The starting design was a nanobody of 112 residues for which modelling found no convincing position on its target, an Hpt domain-containing protein from Nostocales. Nothing here was measured: every structure was computed, and every verdict on binding is a prediction.

Target sequence: MNQGLSNFPDTQHSIDPAVLESLRVMLGNDEVIFAKVVQCYLEESPQLIQEISKSIHQQEAKNLAQTAHKLKSSSAAMGAMVIHNLCLKLENIGESGNLEGSVEQLYQLTQEFEKVETILQTKINNIQ

Starting nanobody: EVQLVESGGGLVQAGGSLRLSCVASGINFKIEFMAWYRQPPGNERDWVATIIFRYTTYADSVKGRFTVSRDNAKNTLYLQMNSLEPEDTATYYCWDPIKRIWGQGTLVTVSS

In silico complex, binder last:
Amino acid sequence: MNQGLSNFPDTQHSIDPAVLESLRVMLGNDEVIFAKVVQCYLEESPQLIQEISKSIHQQEAKNLAQTAHKLKSSSAAMGAMVIHNLCLKLENIGESGNLEGSVEQLYQLTQEFEKVETILQTKINNIQ
Amino acid sequence: EVQLVESGGGLVQAGGSLRLSCVASGINFKIEFMAWYRQPPGNERDWVATIIFRYTTYADSVKGRFTVSRDNAKNTLYLQMNSLEPEDTATYYCWDPIKRIWGQGTLVTVSS
């Protein structure tokens, strides 16, 4: 999917709807289970972002790479491809051992997660 | 031009509490991503805490004792420090990681 190359990401593409629908189908079209899986992502992702922040500030490159990898994987499964790509960059930064640029990526990651959180919360609010 | 000014430092006894403030000035300044650092006497600056949007993170040495918060209406970042220990003695700085601007610092001395 082409998200565009401007300085202002399209918020409609913060979640790839085809990927999210594939997740729903994989879960047997059970809306309650789907909502629980989405809610788990919404609850766990802030903890991973906080650990990424701690790793950056304490210069813990290995932990940065490992934590970014976890969030990268769960975000791909959710269709959150902007988050996935930001986590890929953070994973690479951690693997290099040189954390230059990591603070800028952390800012963008956290900003994008707020958009994704709003979108996903709205989608599951009607399921109950 | 953005300037960061810390205040609220002073002398406090071990076990005590202190609240530091960091006032940000400048047109269109918004406190979204800020950090507290401290420099113990004769040592390098150590990370203490970060606030980024609604999320906070803490160094292990201060977790549970220190709380970072902000008041965007006043363009002020706070550090509430409880259960202070002599090892918390340092000059405390606020830091804007994106603009790469340090405050002037405020001295905290914790006596035993």

Residues are numbered sequentially along each chain, not by an antibody scheme. Edited residues belong to the binder, and their contact partners to the target.

## Candidate 1: Phe53 to Val

The first edit shortened Phe53 in CDR2, which had no contacts that could be assigned. The candidate ranked far better and became the best design so far. Val53 packed against the target's Glu114, although that contact alone hardly explained so large a gain.

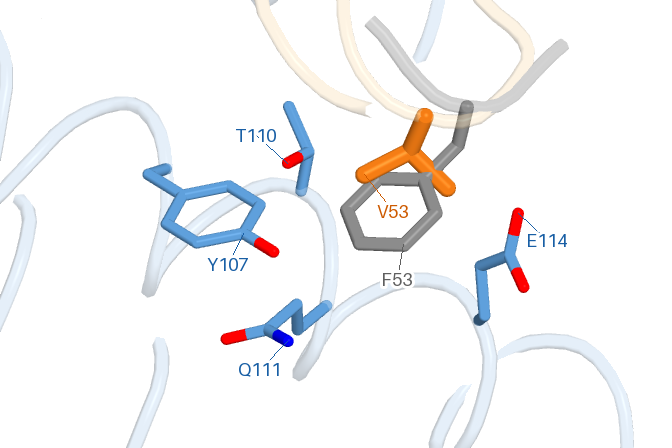
Phe53 to Val near Tyr107, Thr110, Gln111 and Glu114, with the old side chain gray, the new one orange and target residues blue. Here and below, any dashes link polar atoms that lie close in one sampled model; the text counts only contacts that most of the models share.

## Candidate 2: Ile52 to Ser

Ile52 in CDR2, changed here to Ser, had rested against the target's Leu106, Tyr107 and Thr110. A large predicted loss followed, and Ile stayed. The binder no longer had a reliable placement, suggesting that this version of the interface depended on the isoleucine's nonpolar bulk.

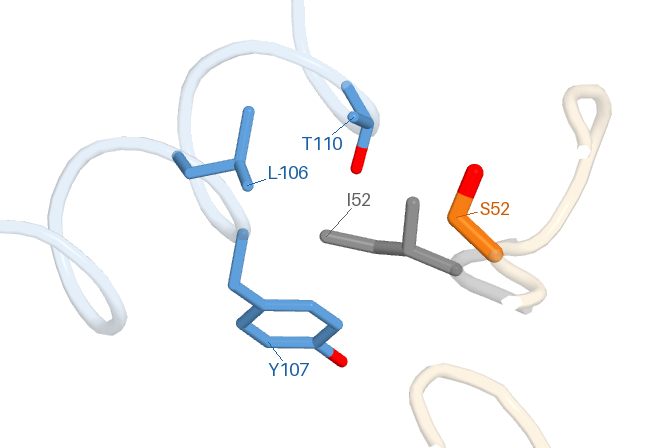
Ile52 to Ser beside the target's Leu106, Tyr107 and Thr110.

## Candidate 3: Ile98 to Phe

In CDR3, Phe replaced Ile98, which had touched the target's Val103 and Glu104. The calculation disfavored the edit, and it was dropped. The ring lay against Glu104 and Tyr107 but left Val103, while the binder's Tyr55 lost Gln50. A rigid ring may have fitted this spot less well than a branched chain.

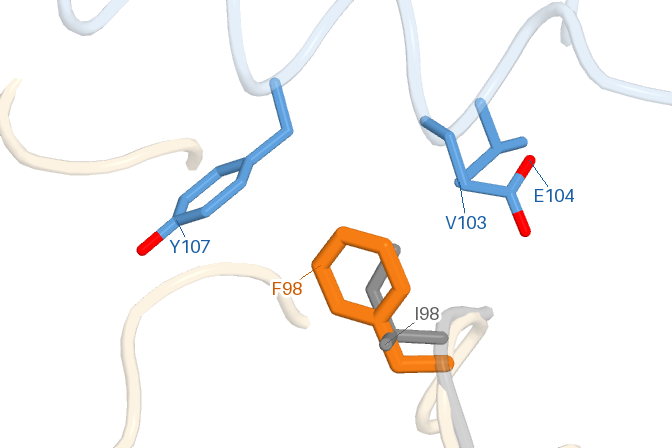
Ile98 to Phe with the target's Val103, Glu104 and Tyr107.

## Candidate 4: Val53 to His, Tyr55 to Phe, Thr57 to Ser

Three CDR2 edits came together. Val53 had touched the target's Glu114, and Tyr55 had met Pro46, Gln50 and Thr110. Thr57 had packed against Gln50 and hydrogen-bonded to Ser53.

The candidate was predicted to bind more tightly, and all three edits were carried forward. His53 spanned Tyr107, Gln111 and Glu114, Phe55 settled among Pro46, Ile49, Thr110 and Phe113, and Ser57 kept the hydrogen bond. The new packing plausibly outweighed the contacts lost from the binder's Glu32 to Tyr107 and Arg54 to Glu114, but no single edit could be credited.

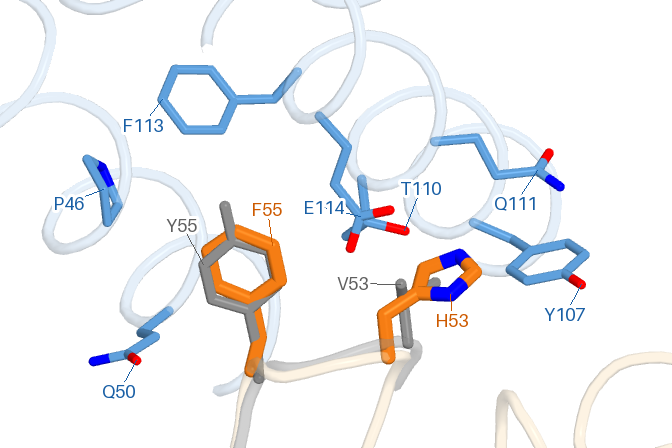
Tyr55 to Phe and Val53 to His amid the target's Pro46, Gln50, Tyr107, Thr110, Gln111, Phe113 and Glu114.

## Candidate 5: Phe33 to Leu

Phe33 in CDR1, which lay against the target's Val103 and Tyr107, became Leu. This ranked far worse and was not kept. Leu33 held only Tyr107, and a new hydrogen bond from the backbone of the binder's Thr56 to Gln50 did not compensate. Losing contact with Val103 was a likely cause.

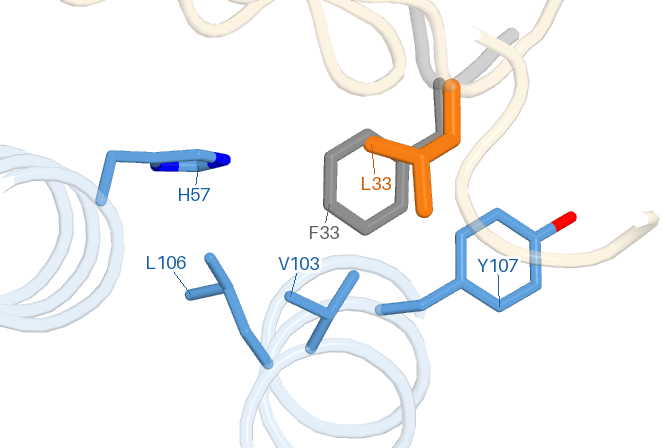
Phe33 to Leu near the target's His57, Val103, Leu106 and Tyr107.

## Candidate 6: Glu32 to Ser, Arg54 to Tyr, Phe55 to Leu

Glu32 in CDR1 had hydrogen-bonded to the target's Tyr107. In CDR2, Arg54 had formed a salt bridge with Glu117, and Phe55 had covered Pro46, Ile49, Thr110 and Phe113. Replacing all three was strongly disfavored, so the best design so far stood. No dependable binding position emerged. A hydrogen bond, a charge pair and an aromatic ring had gone together, and their shares could not be separated.

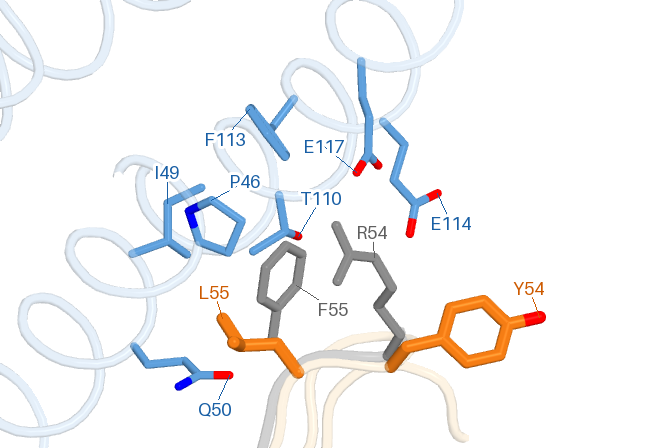
Phe55 to Leu and Arg54 to Tyr, laid onto the earlier design's pose near the target's Pro46, Ile49, Phe113, Glu114 and Glu117.

## Candidate 7: Ile98 to Leu

Ile98, now touching the target's Glu104 and Tyr107, was exchanged for its isomer Leu. The result was a predicted gain, and the edit was adopted. Leu98 reached Val103 as well, and the binder's Phe33 picked up His57. Moving the branch farther from the backbone probably improved the fit.

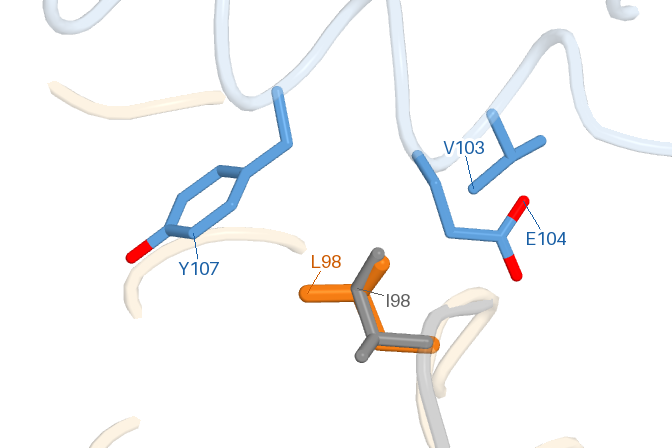
Ile98 to Leu against the target's Val103, Glu104 and Tyr107.

## Candidate 8: Pro97 to Glu

Glu took the place of Pro97, a CDR3 residue that had touched the target's Val103. The calculation favored this candidate, making it the best design so far. Glu97 kept Val103 and added packing and a hydrogen bond with the target's His57, the likely source of the gain, since carboxylates pair well with histidine. Elsewhere in the binder, Phe33 traded His57 for Leu106, Ser57 gained Lys54, and Leu98 lost Glu104.

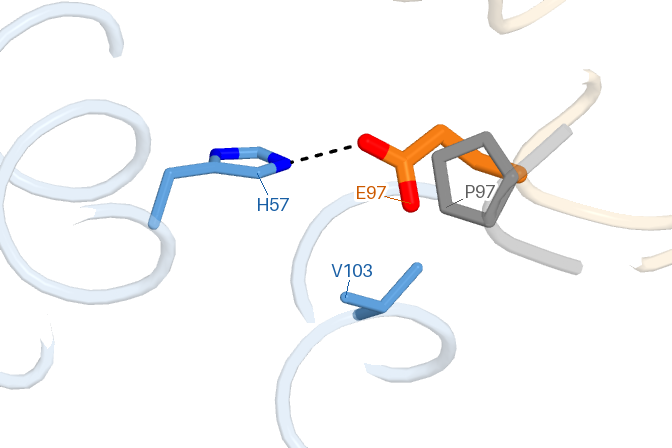
Pro97 to Glu beside the target's His57 and Val103.

## Candidate 9: Phe33 to Asp, Arg54 to Lys, Thr56 to Ile, Leu98 to Ile

Phe33 had packed against the target's Val103, Leu106 and Tyr107, and Arg54 had paired with Glu114 and Glu117. The backbone of Thr56 in CDR2 had hydrogen-bonded to Gln50, and Leu98 had touched Tyr107.

With all four edits, predicted binding was weaker, and none was kept. Asp33 held only Tyr107, the binder's Lys54 reached only Glu117, Ile56 merely grazed Gln50, and Ile98 stayed on Tyr107. The binder's Glu32 also lost its hydrogen bond to Tyr107. These losses apparently outweighed a new bond from framework Asp60 to Gln58.

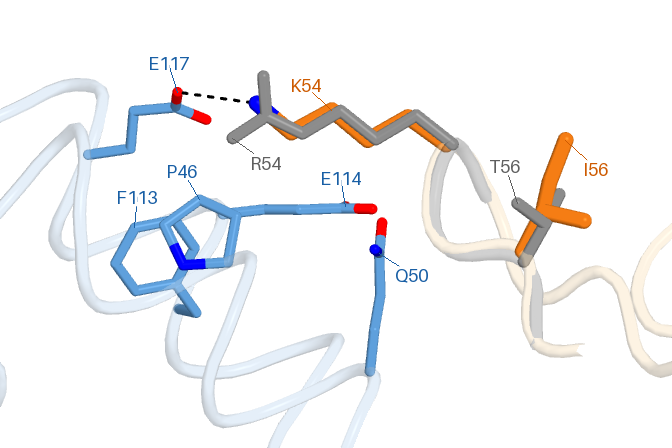
Arg54 to Lys and Thr56 to Ile near the target's Pro46, Gln50, Phe113, Glu114 and Glu117.

## Candidate 10: Thr50 to Trp, His53 to Leu, Ala59 to Leu

Among these CDR2 residues, Thr50 had packed against and hydrogen-bonded to the target's His57, His53 had bonded to Gln111, and Ala59 had just brushed Gln58. The candidate ranked far worse and was discarded. Its position on the target became uncertain. Crowding by Trp50 and the loss of polar contacts were both possible causes, but neither was tested alone.

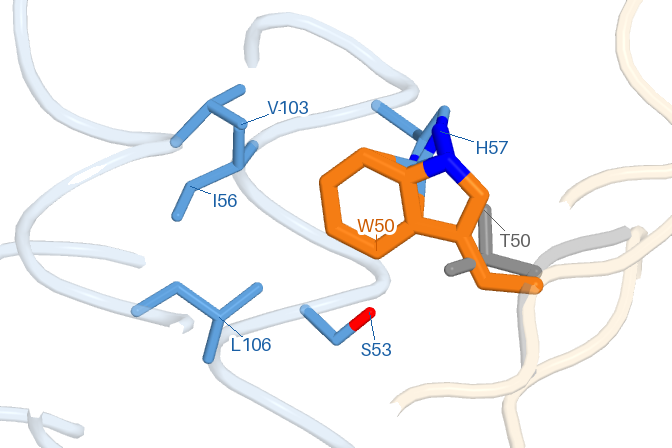
Thr50 to Trp near the target's Ser53, Ile56, His57, Val103 and Leu106.

## Candidate 11: Ser57 to Asn

The binder's Ser57, hydrogen-bonded to the target's Ser53 and packed against Lys54, became Asn. Predicted binding weakened sharply, so Ser remained. Asn57 kept both contacts and even added a hydrogen bond to the backbone of Gln50. However, the binder's Phe55 lost Phe113, while Phe33 regained His57. The larger amide may have nudged CDR2 out of place, though the contacts only partly explained the loss.

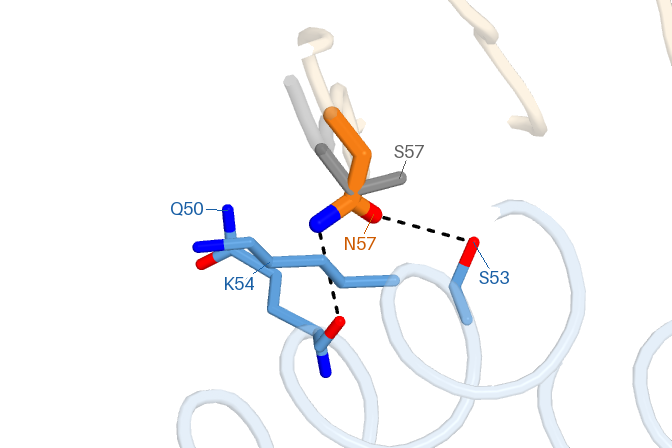
Ser57 to Asn with the target's Gln50, Ser53 and Lys54.

## Candidate 12: Arg54 to Gly

This edit removed the side chain of Arg54, which had formed salt bridges with the target's Glu114 and Glu117. The calculation strongly disfavored it, and Arg stayed. Gly54 made no lasting contact, and the binder's Ser57 lost Lys54, although His53 gained Tyr107 and Thr110. The missing positive charge was the likeliest cause, perhaps compounded by glycine's flexibility.

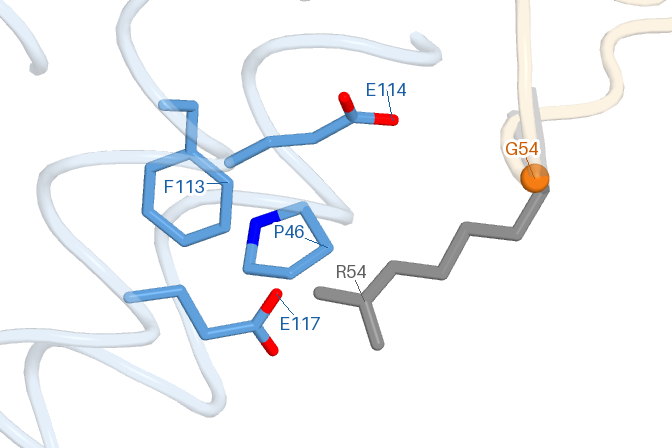
Arg54 to Gly facing the target's Pro46, Phe113, Glu114 and Glu117.

## Candidate 13: Ile52 to Ser

Ser was tried again in place of Ile52, which now packed against the target's Tyr107 and Thr110. The ranking barely moved, and Ile was retained. Ser52 gave up Tyr107 but hydrogen-bonded to Thr110, while the binder's Phe55 lost Gln50 and Ser57 lost Lys54. Contacts acquired since candidate 2 had presumably made the isoleucine dispensable.

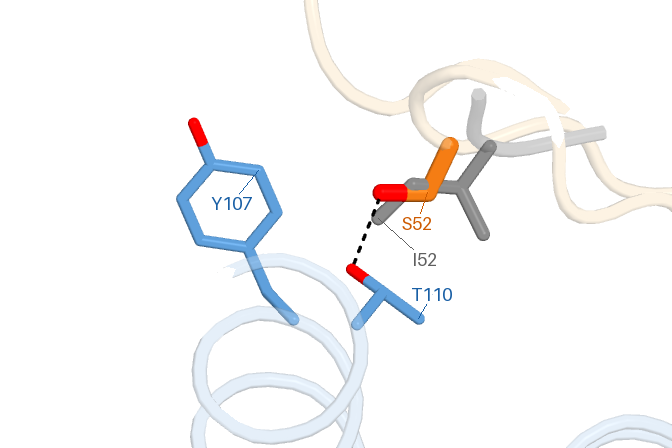
Ile52 to Ser beside the target's Tyr107 and Thr110.

## Candidate 14: Ile52 to Val

The same Ile52, still against the target's Tyr107 and Thr110, was trimmed to Val. Predicted binding was essentially unchanged, and the edit was not adopted. Val52 preserved both contacts and the binder's Arg54 gained Pro46, so the extra methyl group seemed to contribute little.

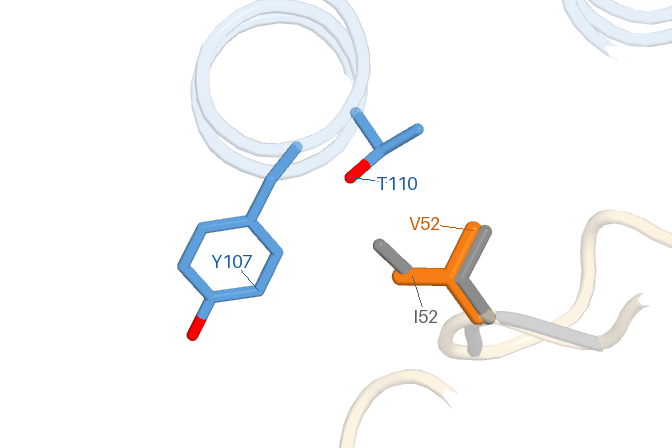
Ile52 to Val against the target's Tyr107 and Thr110.

## Candidate 15: His53 to Thr

Thr replaced His53, which had hydrogen-bonded to the target's Gln111. The candidate ranked about level with the best design so far and did not displace it. Thr53 packed against and bonded to Glu114 instead, apparently an even exchange of polar partners.

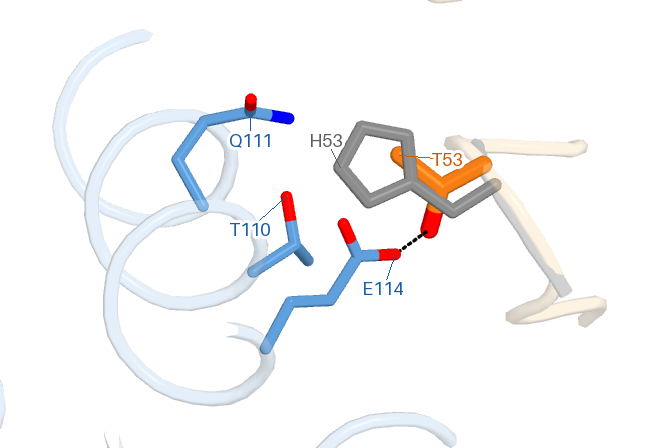
His53 to Thr near the target's Thr110, Gln111 and Glu114.

## Candidate 16: Phe33 to His, Ser57 to Thr, Glu97 to Asp, Leu98 to Ile

Phe33 had covered the target's Val103, Leu106 and Tyr107, and Ser57 had engaged Ser53 and Lys54. Glu97 had held His57 and Val103, and Leu98 had touched Tyr107.

Together the edits brought a predicted loss and were set aside. His33 kept only Tyr107. Thr57 still bonded to Ser53 but traded Lys54 for Gln50, which the binder's Phe55 lost. Asp97 bonded to His57 without packing against it. Ile98 and the binder's His53 gained contacts, so the picture was mixed, with reduced coverage at position 33 one possible cause.

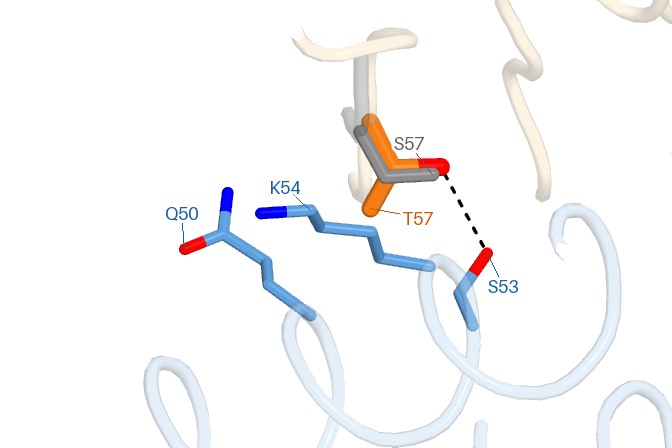
Ser57 to Thr with the target's Gln50, Ser53 and Lys54.

## Candidate 17: Phe29 to Tyr, Phe33 to Gln, Ile52 to Ser, His53 to Tyr

Phe29 in CDR1 had made no stable contact. Phe33 had packed against the target's Val103, Leu106 and Tyr107, Ile52 had touched Tyr107 and Thr110, and His53 had bonded to Gln111.

This combination ranked better, and all four edits were carried forward. Gln33 packed against Leu106 and Tyr107 and hydrogen-bonded to the backbone at Val103 and Tyr107. Tyr53 kept the bond to Gln111 and spread across Tyr107, Thr110 and Glu114. Ser52 bonded to Thr110, Tyr29 still had no steady partner, and the binder's Glu32, Ser57 and Leu98 gained packing. Because Ser52 alone had been neutral, Gln33 and Tyr53 were the likeliest contributors, though neither was isolated.

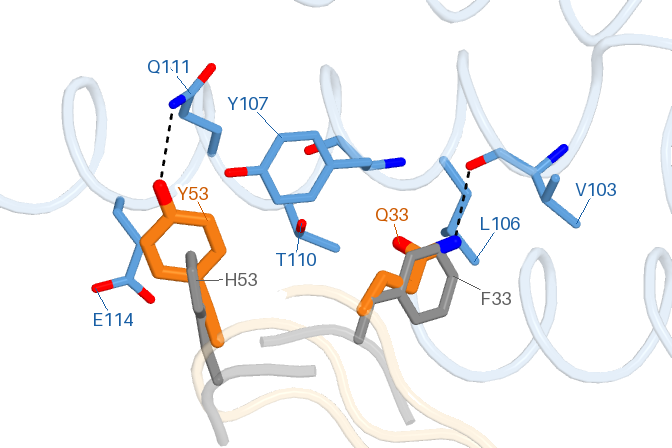
Phe33 to Gln and His53 to Tyr along the target's Val103, Leu106, Tyr107, Thr110, Gln111 and Glu114.

## Candidate 18: Phe55 to Tyr

A hydroxyl was added to Phe55, which sat among the target's Pro46, Ile49, Gln50, Thr110 and Phe113. The calculation showed no clear preference, and Phe stayed. Tyr55 gained packing and a hydrogen bond with Glu114 but lost Gln50, while the binder's Tyr53 lost its bond to Gln111. These changes seemed to cancel.

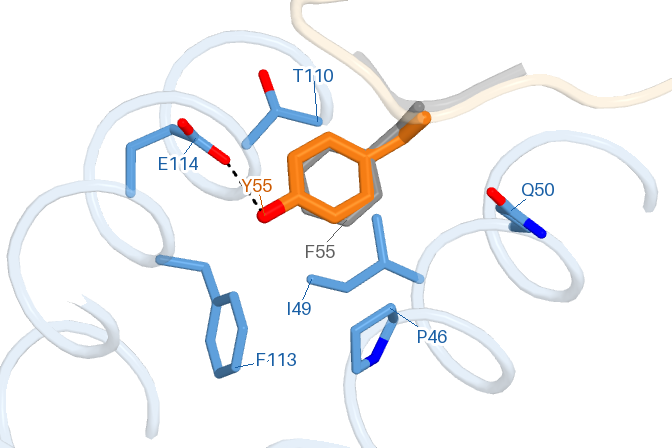
Phe55 to Tyr among the target's Pro46, Ile49, Gln50, Thr110, Phe113 and Glu114.

## What the predictions favored

Candidate 17 was the best overall. It ranked far better than the starting design and had a confidently modelled interface with the target's helices.

Final sequence: EVQLVESGGGLVQAGGSLRLSCVASGINYKIEQMAWYRQPPGNERDWVATISYRFTSYADSVKGRFTVSRDNAKNTLYLQMNSLEPEDTATYYCWDELKRIWGQGTLVTVSS

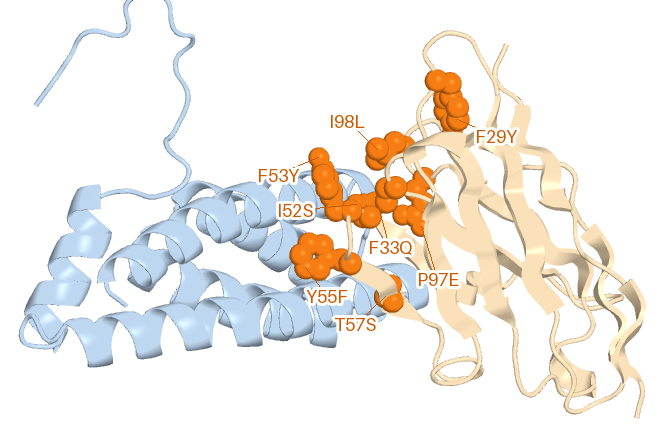
The final complex, with the target pale blue, the binder pale orange and side chains that differ from the start as orange spheres.

CDR2 carried much of the interface. The predictions favored an aromatic ring, Phe or Tyr, at binder position 55 against the target's Pro46, Ile49 and Phe113, with Arg54 facing Glu114 and Glu117. Small hydroxyl residues served at 50 and 57, bonding to the target's His57 and Ser53. Position 53 accepted several side chains, with Tyr covering the most ground, and 52 tolerated Ile, Val or Ser in the developed interface.

Around the target's Val103 and Tyr107, the calculation favored Leu at 98 and a residue at 33 that reached Val103, by packing like Phe or by hydrogen bonding like Gln. Glu at 97 suited the target's His57. In the final model, the binder's Trp47 also packed against Lys54, His57 and Gln58, while Asp60 and Arg100 formed salt bridges with Lys54 and Glu104, respectively, although none of these three was varied.

The clearest things to avoid, according to the predictions, were Gly at 54, Asn at 57, Leu at 33, Phe at 98, and Ser at 52 before the surrounding contacts were in place.